Interface changes in an antibody Fv against a cupin barrel protein

The starting design was an antibody Fv modelled against the strands and loops of a Cupin 2 conserved barrel domain-containing protein from Roseobacteraceae. All structures and binding effects came from a computer model, not from measurement.

Target sequence: MALNLIELLTAPDGQPFLDSSDVEFRSSNNDLMGKMARMSEPTSCRHMVFIELPAGFQSTTRVPDCDQIAVVLSGRLRIVATEGAVRSVQAGEVFRLPRAETSSHTLEVVGQETVTIMVVQA

Starting design: VH: QVQLVQSGAEVKKPGASVKVSCKVSGYDLDIYSVHWVRQAPGKGLEWMGGFSHSDDEPIYAQKFQGRVTMTEDTSTDTAYMELSSLRSEDTAVYYCATLELFLFFPIGFDPWGQGTLVTVSS VL: QSVVTQPPSVSAAPGQKVTISCSGSSSNVLNNPVSWYQQLPGTAPKLLIYDTNQRPSGIPDRFSGSKSGTSATLGITGLQTGDEADYYCGTRDSRLRVWVFGGGTKLTVL

Predicted complex (target, then binder):
Amino acid sequence: MALNLIELLTAPDGQPFLDSSDVEFRSSNNDLMGKMARMSEPTSCRHMVFIELPAGFQSTTRVPDCDQIAVVLSGRLRIVATEGAVRSVQAGEVFRLPRAETSSHTLEVVGQETVTIMVVQA
Amino acid sequence: QVQLVQSGAEVKKPGASVKVSCKVSGYDLDIYSVHWVRQAPGKGLEWMGGFSHSDDEPIYAQKFQGRVTMTEDTSTDTAYMELSSLRSEDTAVYYCATLELFLFFPIGFDPWGQGTLVTVSS
Amino acid sequence: QSVVTQPPSVSAAPGQKVTISCSGSSSNVLNNPVSWYQQLPGTAPKLLIYDTNQRPSGIPDRFSGSKSGTSATLGITGLQTGDEADYYCGTRDSRLRVWVFGGGTKLTVL
Repeated sequence: MALNLIELLTAPDGQPFLDSSDVEFRSSNNDLMGKMARMSEPTSCRHMVFIELPAGFQSTTRVPDCDQIAVVLSGRLRIVATEGAVRSVQAGEVFRLPRAETSSHTLEVVGQETVTIMVVQA
Repeated sequence: QVQLVQSGAEVKKPGASVKVSCKVSGYDLDIYSVHWVRQAPGKGLEWMGGFSHSDDEPIYAQKFQGRVTMTEDTSTDTAYMELSSLRSEDTAVYYCATLELFLFFPIGFDPWGQGTLVTVSS
Repeated sequence: QSVVTQPPSVSAAPGQKVTISCSGSSSNVLNNPVSWYQQLPGTAPKLLIYDTNQRPSGIPDRFSGSKSGTSATLGITGLQTGDEADYYCGTRDSRLRVWVFGGGTKLTVL
């Protein structure tokens, strides 16, 4: 099963939309256990944080100050972009919010469970 | 509890430079950033610049571009603002403040330093 | 250049309520968190409202923040003489990657 990355993207007409793509993996020549590990292209990052969002949480509208990659560790989260683009993100799913004006969005907790996320600032 | 303590008042002549320090305790400057805001007598708050948590370099307000340098020394947890080519209209109280983040989004400045009066007179 | 606009002054009697507006644009107030600051005479600004509508610990609930479109509002109820101060809104302009403060509003409690 491929690892999918959910991204907030901009269509040619300037409209935001949410879509997903597969993470590219390449074989590693460093085979310490006789097996070929695969890894994606390394990504530079600055900080990461774990965040708990309670049921009923809804953020204010904001544009990312940095590229952000996040993993939902438990619960369900909804990304609501400008122009009505919407995507639910469940535990184990990864999403990216680029630093762009079209990345104006809110985050909402879906259901009655606390959502735990890891957010990485790229 | 976070505290910002600034260096003392300065009197300068036109054409000189001033360097104001801001000692931060209770925060790690590697994670949080210091911004600088000035206030001329009887006037409002004017943002000068600060470190973006998403970039290694500070961002300056256009008005001060080319005259201001902001640096941080993480070994001493001290931020610095240096303003060159001083003019009488640079007479102001200079504040440092830390930018609070939530989900890596800037949400407001807290706390503020006590302010440093810089007087530029001929 | 990014600009947000506040009325220069407001006044009301003790016990009354007042609102202070902060008008901006899509690249600042609409799409970015707004914060409000109280500055008592001779003191540094103090964070009063962050993230548009949240109060730091120690700020009484008679202070409130809200936003509609490109306009944010600070509300103060139960006015006290100690509330007489200058009030500033601030926000990020995400297109220009700068911060901007309003020109300030002087609150007089009569």

Binder residues are labelled heavy or light and numbered sequentially along each chain, not by an antibody scheme. In CDR-H3, heavy Phe102, Leu103, Phe104 and Phe105 formed a hydrophobic cluster against a surface including target Val49, Ile51, Phe57 and Val119. CDR-H2 made polar contacts with target Arg46, Asp65 and Gln121, while the light chain met the target loops around Val63 and Glu101.

Mutant 1 combined heavy Phe104Val with light Leu30Gln and Arg92Asn. The phenylalanine had rested against target His47, Met48, Val49, Val119 and Gln121, the leucine had grazed target Thr61, and the arginine had formed a salt bridge with target Asp65. Predicted affinity decreased sharply, and the Fv could not be placed reliably. Losing both a broad ring and a charge pair was a plausible cause.

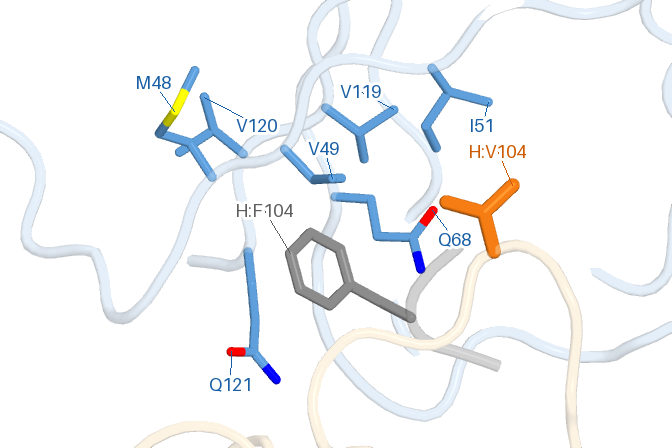
Heavy Phe104Val, overlaid on the earlier pose near target Met48, Val49 and Val119, with the old side chain gray, the new one orange and target residues blue. Each close-up shows one of several predicted models, with close polar atoms joined by dashes; only those that persist from model to model count as bonds in the text.

Mutant 2 carried heavy Asp55Asn and Phe102Trp with light Pro33Leu and Ser94Ile. The original residues had contacted target Arg99, Phe57, Arg62 and Val63, respectively. Computed binding went far down, leaving no dependable structure. A lost salt bridge or crowding by larger side chains may have contributed.

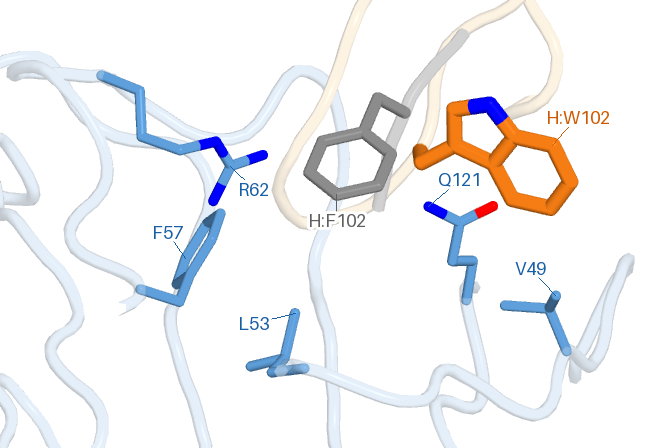
Heavy Phe102Trp near target Leu53, Phe57 and Arg62.

Mutant 3 introduced heavy Ser54Asn and Phe105Leu with light Ser94Ile. Heavy Ser54 had hydrogen-bonded to the target Asp65 backbone, heavy Phe105 had covered target Arg62 through Pro64, Gln68 and His105, and light Ser94 had touched target Val63. Predicted affinity increased, making this the running best. Heavy Asn54 added a hydrogen bond to target Gln121, heavy Leu105 kept only target Arg62, and light Ile94 stayed against target Val63. The longer amide, along with new packing of heavy Phe102 against target Ile51 and Leu53, may have outweighed losses such as the salt bridge from heavy Asp55.

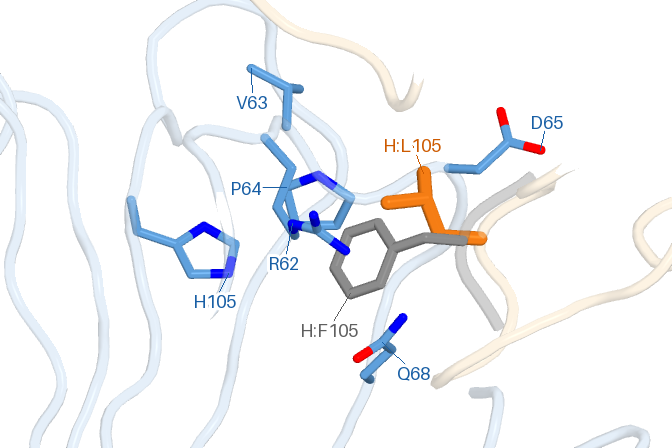
Heavy Phe105Leu beside target Arg62, Pro64 and Gln68.

Mutant 4 added heavy Leu103Val and light Asn31Leu and Asp51Glu to that design. The leucine had touched target Ile51 and Val119, the asparagine had hydrogen-bonded to target Val63 and Ser104, and the aspartate had paired with target Arg62. A large decrease in predicted affinity followed, with the placement uncertain. Leucine cannot reproduce asparagine's side-chain hydrogen bond, one possible cost.

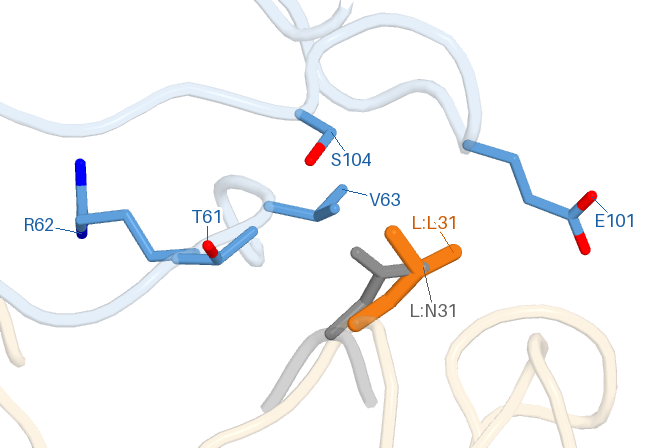
Light Asn31Leu near target Val63 and Ser104.

Mutant 5 made heavy His53Pro, Asp55Glu and Phe104Leu. The histidine's backbone had bonded to target Arg46 and Gln121, the aspartate had brushed target Arg46, and the phenylalanine had lain against target Val49 and Val119. Computed binding went down steeply, and no trustworthy pose emerged. Proline restricts the backbone and leucine offers less surface than phenylalanine, so either could have loosened the fit.

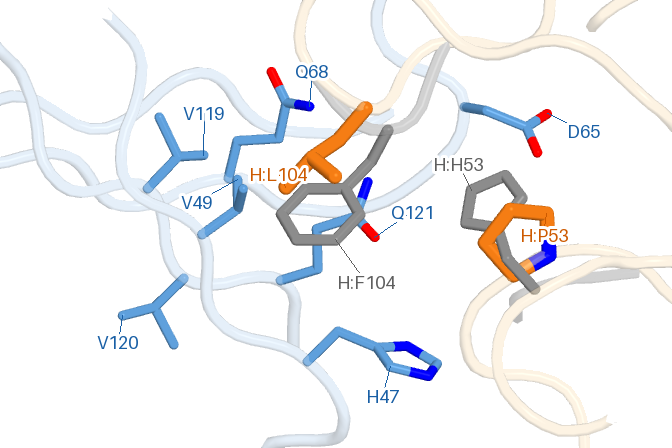
Heavy Phe104Leu and His53Pro with target Val49, Asp65 and Gln121.

Mutant 6 joined heavy His53Asp and Asn54Ser to light Arg92Tyr. All three outgoing residues had contacted target Asp65. Predicted affinity decreased greatly, without a settled pose. Removing a positive partner while adding a negative charge probably suited that acidic site poorly.

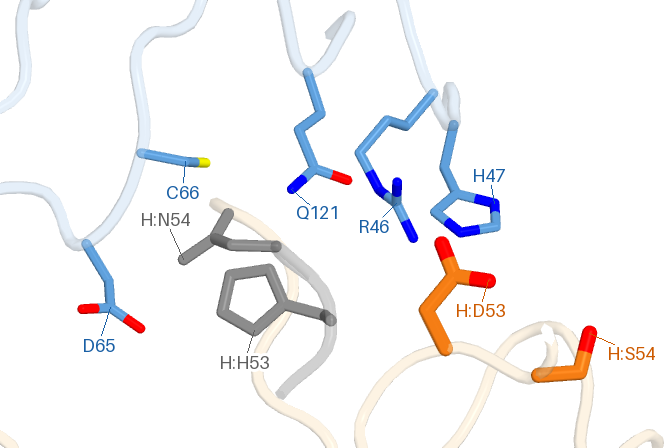
Heavy Asn54Ser and His53Asp, overlaid on the earlier pose near target Arg46, Asp65 and Gln121.

Mutant 7 comprised heavy Phe104Ser and light Asn31Asp and Arg92Lys, whose predecessors had met the target's Val49 patch, Ser104 and Asp65, respectively. The result was a steep fall in computed binding and an unresolved pose. Lysine preserved the positive charge, but small, polar serine seemed a poor substitute for a hydrophobic ring.

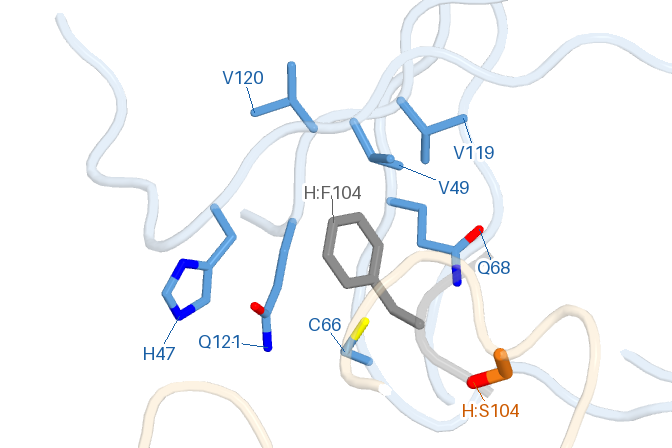
Heavy Phe104Ser, overlaid on the earlier pose near target His47, Val49 and Val119.

Mutant 8 brought together heavy Asp56Gly and Leu103Phe with light Asn31Asp. The aspartate had paired with target Arg46, the leucine had met target Ile51, Gln68 and Val119, and the asparagine had held target Val63 and Ser104. Predicted affinity decreased markedly. With no reliable geometry, the lost salt bridge and the new light-chain charge remained only suspects.

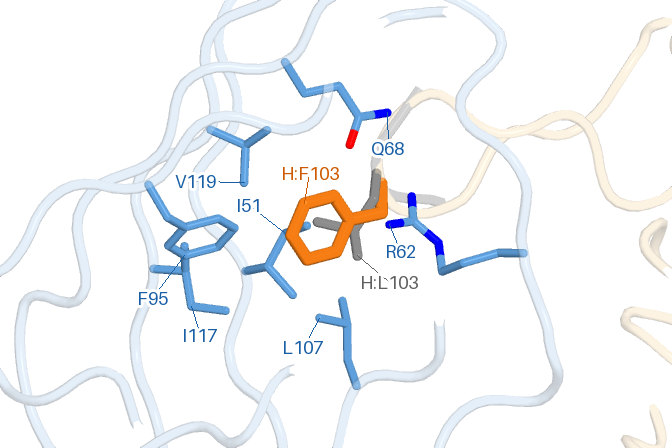
Heavy Leu103Phe among target Ile51, Leu107 and Ile117.

Mutant 9 contained heavy Phe102Tyr, Phe104Tyr and Pro106Asn with light Arg95Asn. The rings had occupied the target's Ile51 and Val49 patches, the proline had touched target Asp65, and the arginine had paired with target Glu101. Computed binding went down a long way. The pose shifted: heavy Tyr104 hydrogen-bonded to target His105, while heavy Tyr102 moved to target Val49 and Gln121. The added hydroxyls may have disfavored the original hydrophobic seating.

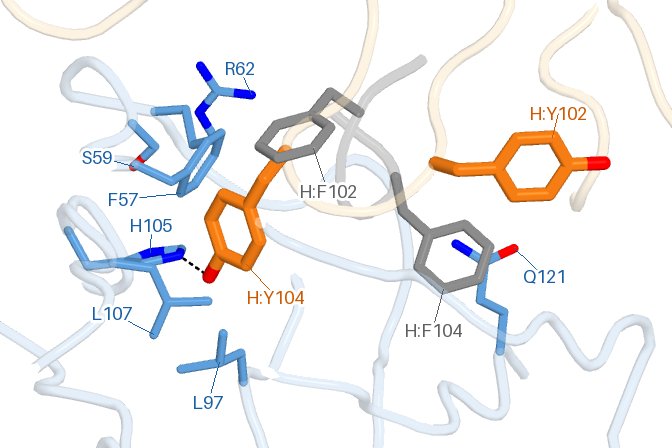
Heavy Phe104Tyr and Phe102Tyr near target Phe57, His105 and Gln121, with the old binder overlaid on the new pose.

Mutant 10 combined heavy Asp55Glu, Phe104Tyr and Pro106Lys with light Arg92His. The aspartate had skimmed target Arg46, the ring had covered target Val49 and Val119, and the other two had contacted target Asp65. Predicted affinity decreased. The pose shifted again, with heavy Tyr104 bonding to target His105 and light His92 scarcely reaching target Asp65. This recurrence suggested, without isolating it, that the tyrosine drove the movement.

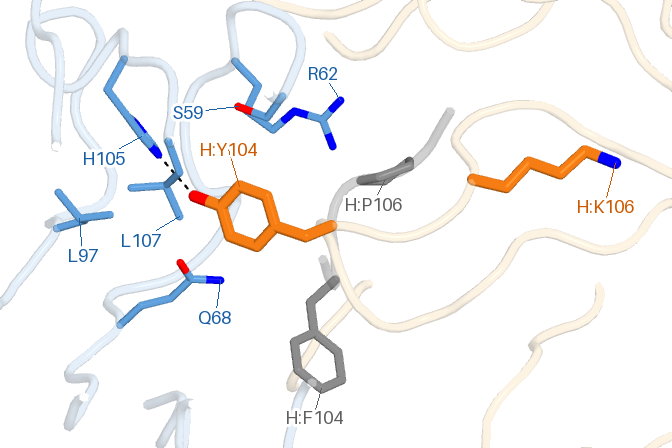
Heavy Phe104Tyr and Pro106Lys near target Arg62, His105 and Leu107, with the old binder overlaid on the new pose.

Mutant 11 paired heavy Pro58Ile with light Asn32Leu. The proline had made no consistent target contact, and the asparagine had only grazed target Thr61. Computed binding went up greatly, and both replacements entered the running best. Heavy Ile58 stayed off the target and light Leu32 brushed target Thr61 and Val63. Elsewhere, heavy Asn54 and Asp56 gained packing while some hydrogen bonds disappeared. These contacts did not readily explain so large a gain.

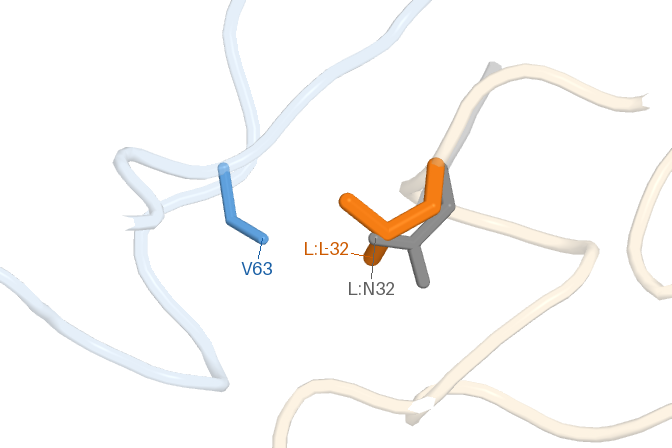
Light Asn32Leu beside target Val63.

Mutant 12 applied heavy Asn54Ser and light Leu30Gly, Leu32Asn and Arg92Tyr. The asparagine had bonded to target Arg46, Asp65 and Gln121, both leucines had lightly touched target Thr61, and the arginine had paired with target Asp65. Predicted affinity decreased steeply, with no convincing placement. Losing that salt bridge and reversing two retained replacements could each have mattered.

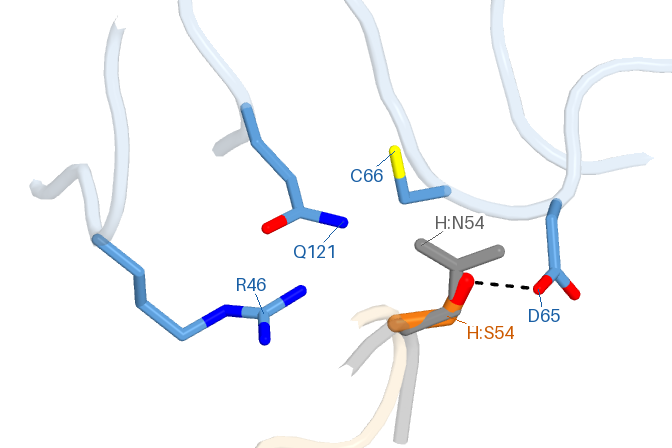
Heavy Asn54Ser near target Arg46, Asp65, Cys66 and Gln121.

Mutant 13 introduced heavy Leu103Phe with light Leu30Arg, Asn53Thr and Leu96Arg. Heavy Leu103 had rested against target Ile51, light Leu30 and Asn53 had skimmed target Thr61 and Thr60, and light Leu96 had lacked a regular partner. Computed binding went up, and all four were carried forward. Heavy Phe103 reached target Ile51, Arg62, Leu107, Ile117 and Val119, its backbone bonding to Arg62, while light Arg30 hydrogen-bonded to target Ser104. The other two made no lasting contact. The ring probably filled hydrophobic space better, which suggested that mutant 8 had suffered from its other replacements or its different background.

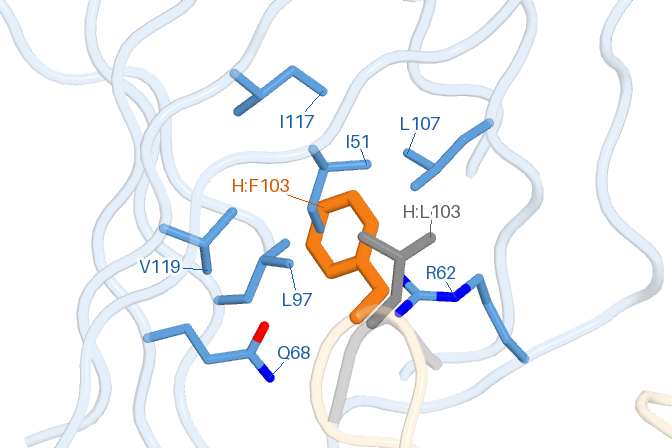
Heavy Leu103Phe among target Ile51, Arg62, Leu107 and Val119.

Mutant 14 made heavy Phe102Leu with light Arg92His and Arg95Met. The ring had touched target Ile51 and Leu53, and the arginines had formed salt bridges with target Asp65 and Glu101. There was a decrease in predicted affinity. Heavy Leu102 met target Ile51 and Phe57, light His92 hydrogen-bonded to target Asp65, and light Met95 hardly reached target Glu101. Giving up both charge pairs was a likely cost.

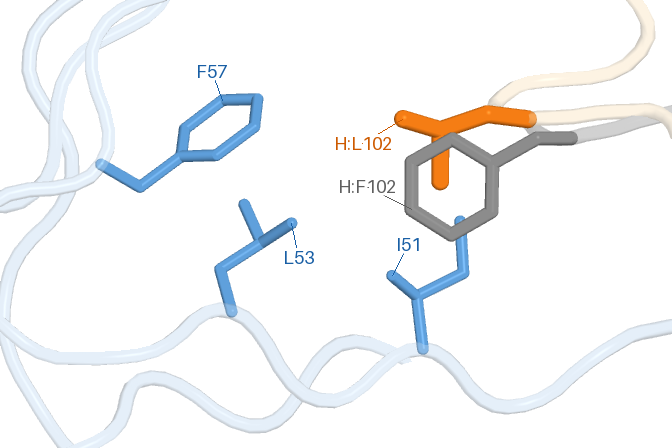
Heavy Phe102Leu beside target Ile51, Leu53 and Phe57.

Mutant 15 carried heavy Asn54Leu and Phe102Met with light Asn31Thr. Heavy Asn54 had hydrogen-bonded to target Asp65 and Gln121, heavy Phe102 had met target Ile51 and Leu53, and light Asn31 had bonded to target Val63 and Ser104. Computed binding went down sharply. Heavy Leu54 and light Thr31 made hydrogen bonds only through their backbones, and heavy Met102 held no stable contact. Both the amides and the ring may therefore have been contributing.

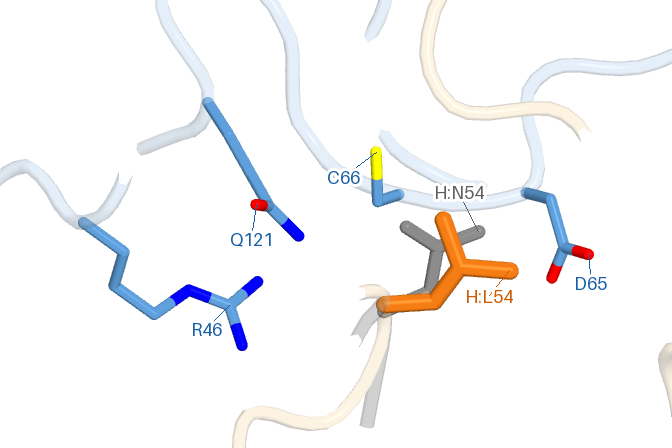
Heavy Asn54Leu near target Arg46, Asp65, Cys66 and Gln121.

The overall best was mutant 13, with a confidently modelled interface and predicted affinity far above the start. It carried heavy Ser54Asn, Pro58Ile, Leu103Phe and Phe105Leu, and light Leu30Arg, Asn32Leu, Asn53Thr, Ser94Ile and Leu96Arg.

Final design: VH: QVQLVQSGAEVKKPGASVKVSCKVSGYDLDIYSVHWVRQAPGKGLEWMGGFSHNDDEIIYAQKFQGRVTMTEDTSTDTAYMELSSLRSEDTAVYYCATLELFFFLPIGFDPWGQGTLVTVSS VL: QSVVTQPPSVSAAPGQKVTISCSGSSSNVRNLPVSWYQQLPGTAPKLLIYDTTQRPSGIPDRFSGSKSGTSATLGITGLQTGDEADYYCGTRDIRRRVWVFGGGTKLTVL

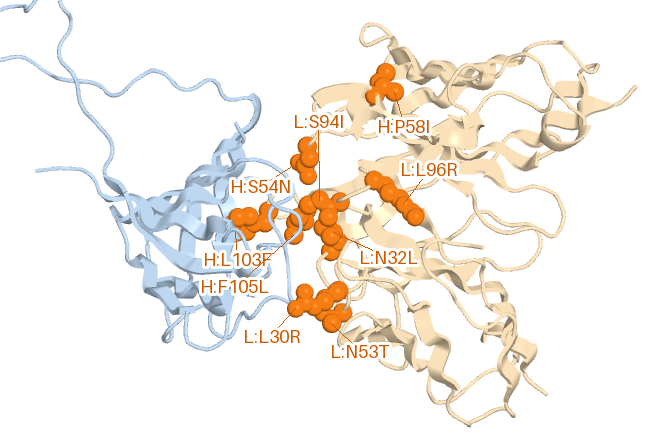
The whole final complex, with the target pale blue, the binder pale orange and side chains that differ from the start as orange spheres.

Because replacements always came in groups, the preference at any single position remained an inference. The predictions favored phenylalanines at heavy 102, 103 and 104 against the target's hydrophobic strands, with leucine sufficient at heavy 105. Around this core they favored asparagine amides at heavy 54 and light 31, and complementary charges: heavy Asp56 for target Arg46, light Arg92 for target Asp65, and light Arg95 for target Glu101. Heavy Ile58 and light Leu32 were favored as a pair, for unclear reasons. The predictions disfavored designs that shrank heavy Phe104 or gave it a hydroxyl, replaced heavy His53 or Phe102, removed those amides, or altered those charge pairs.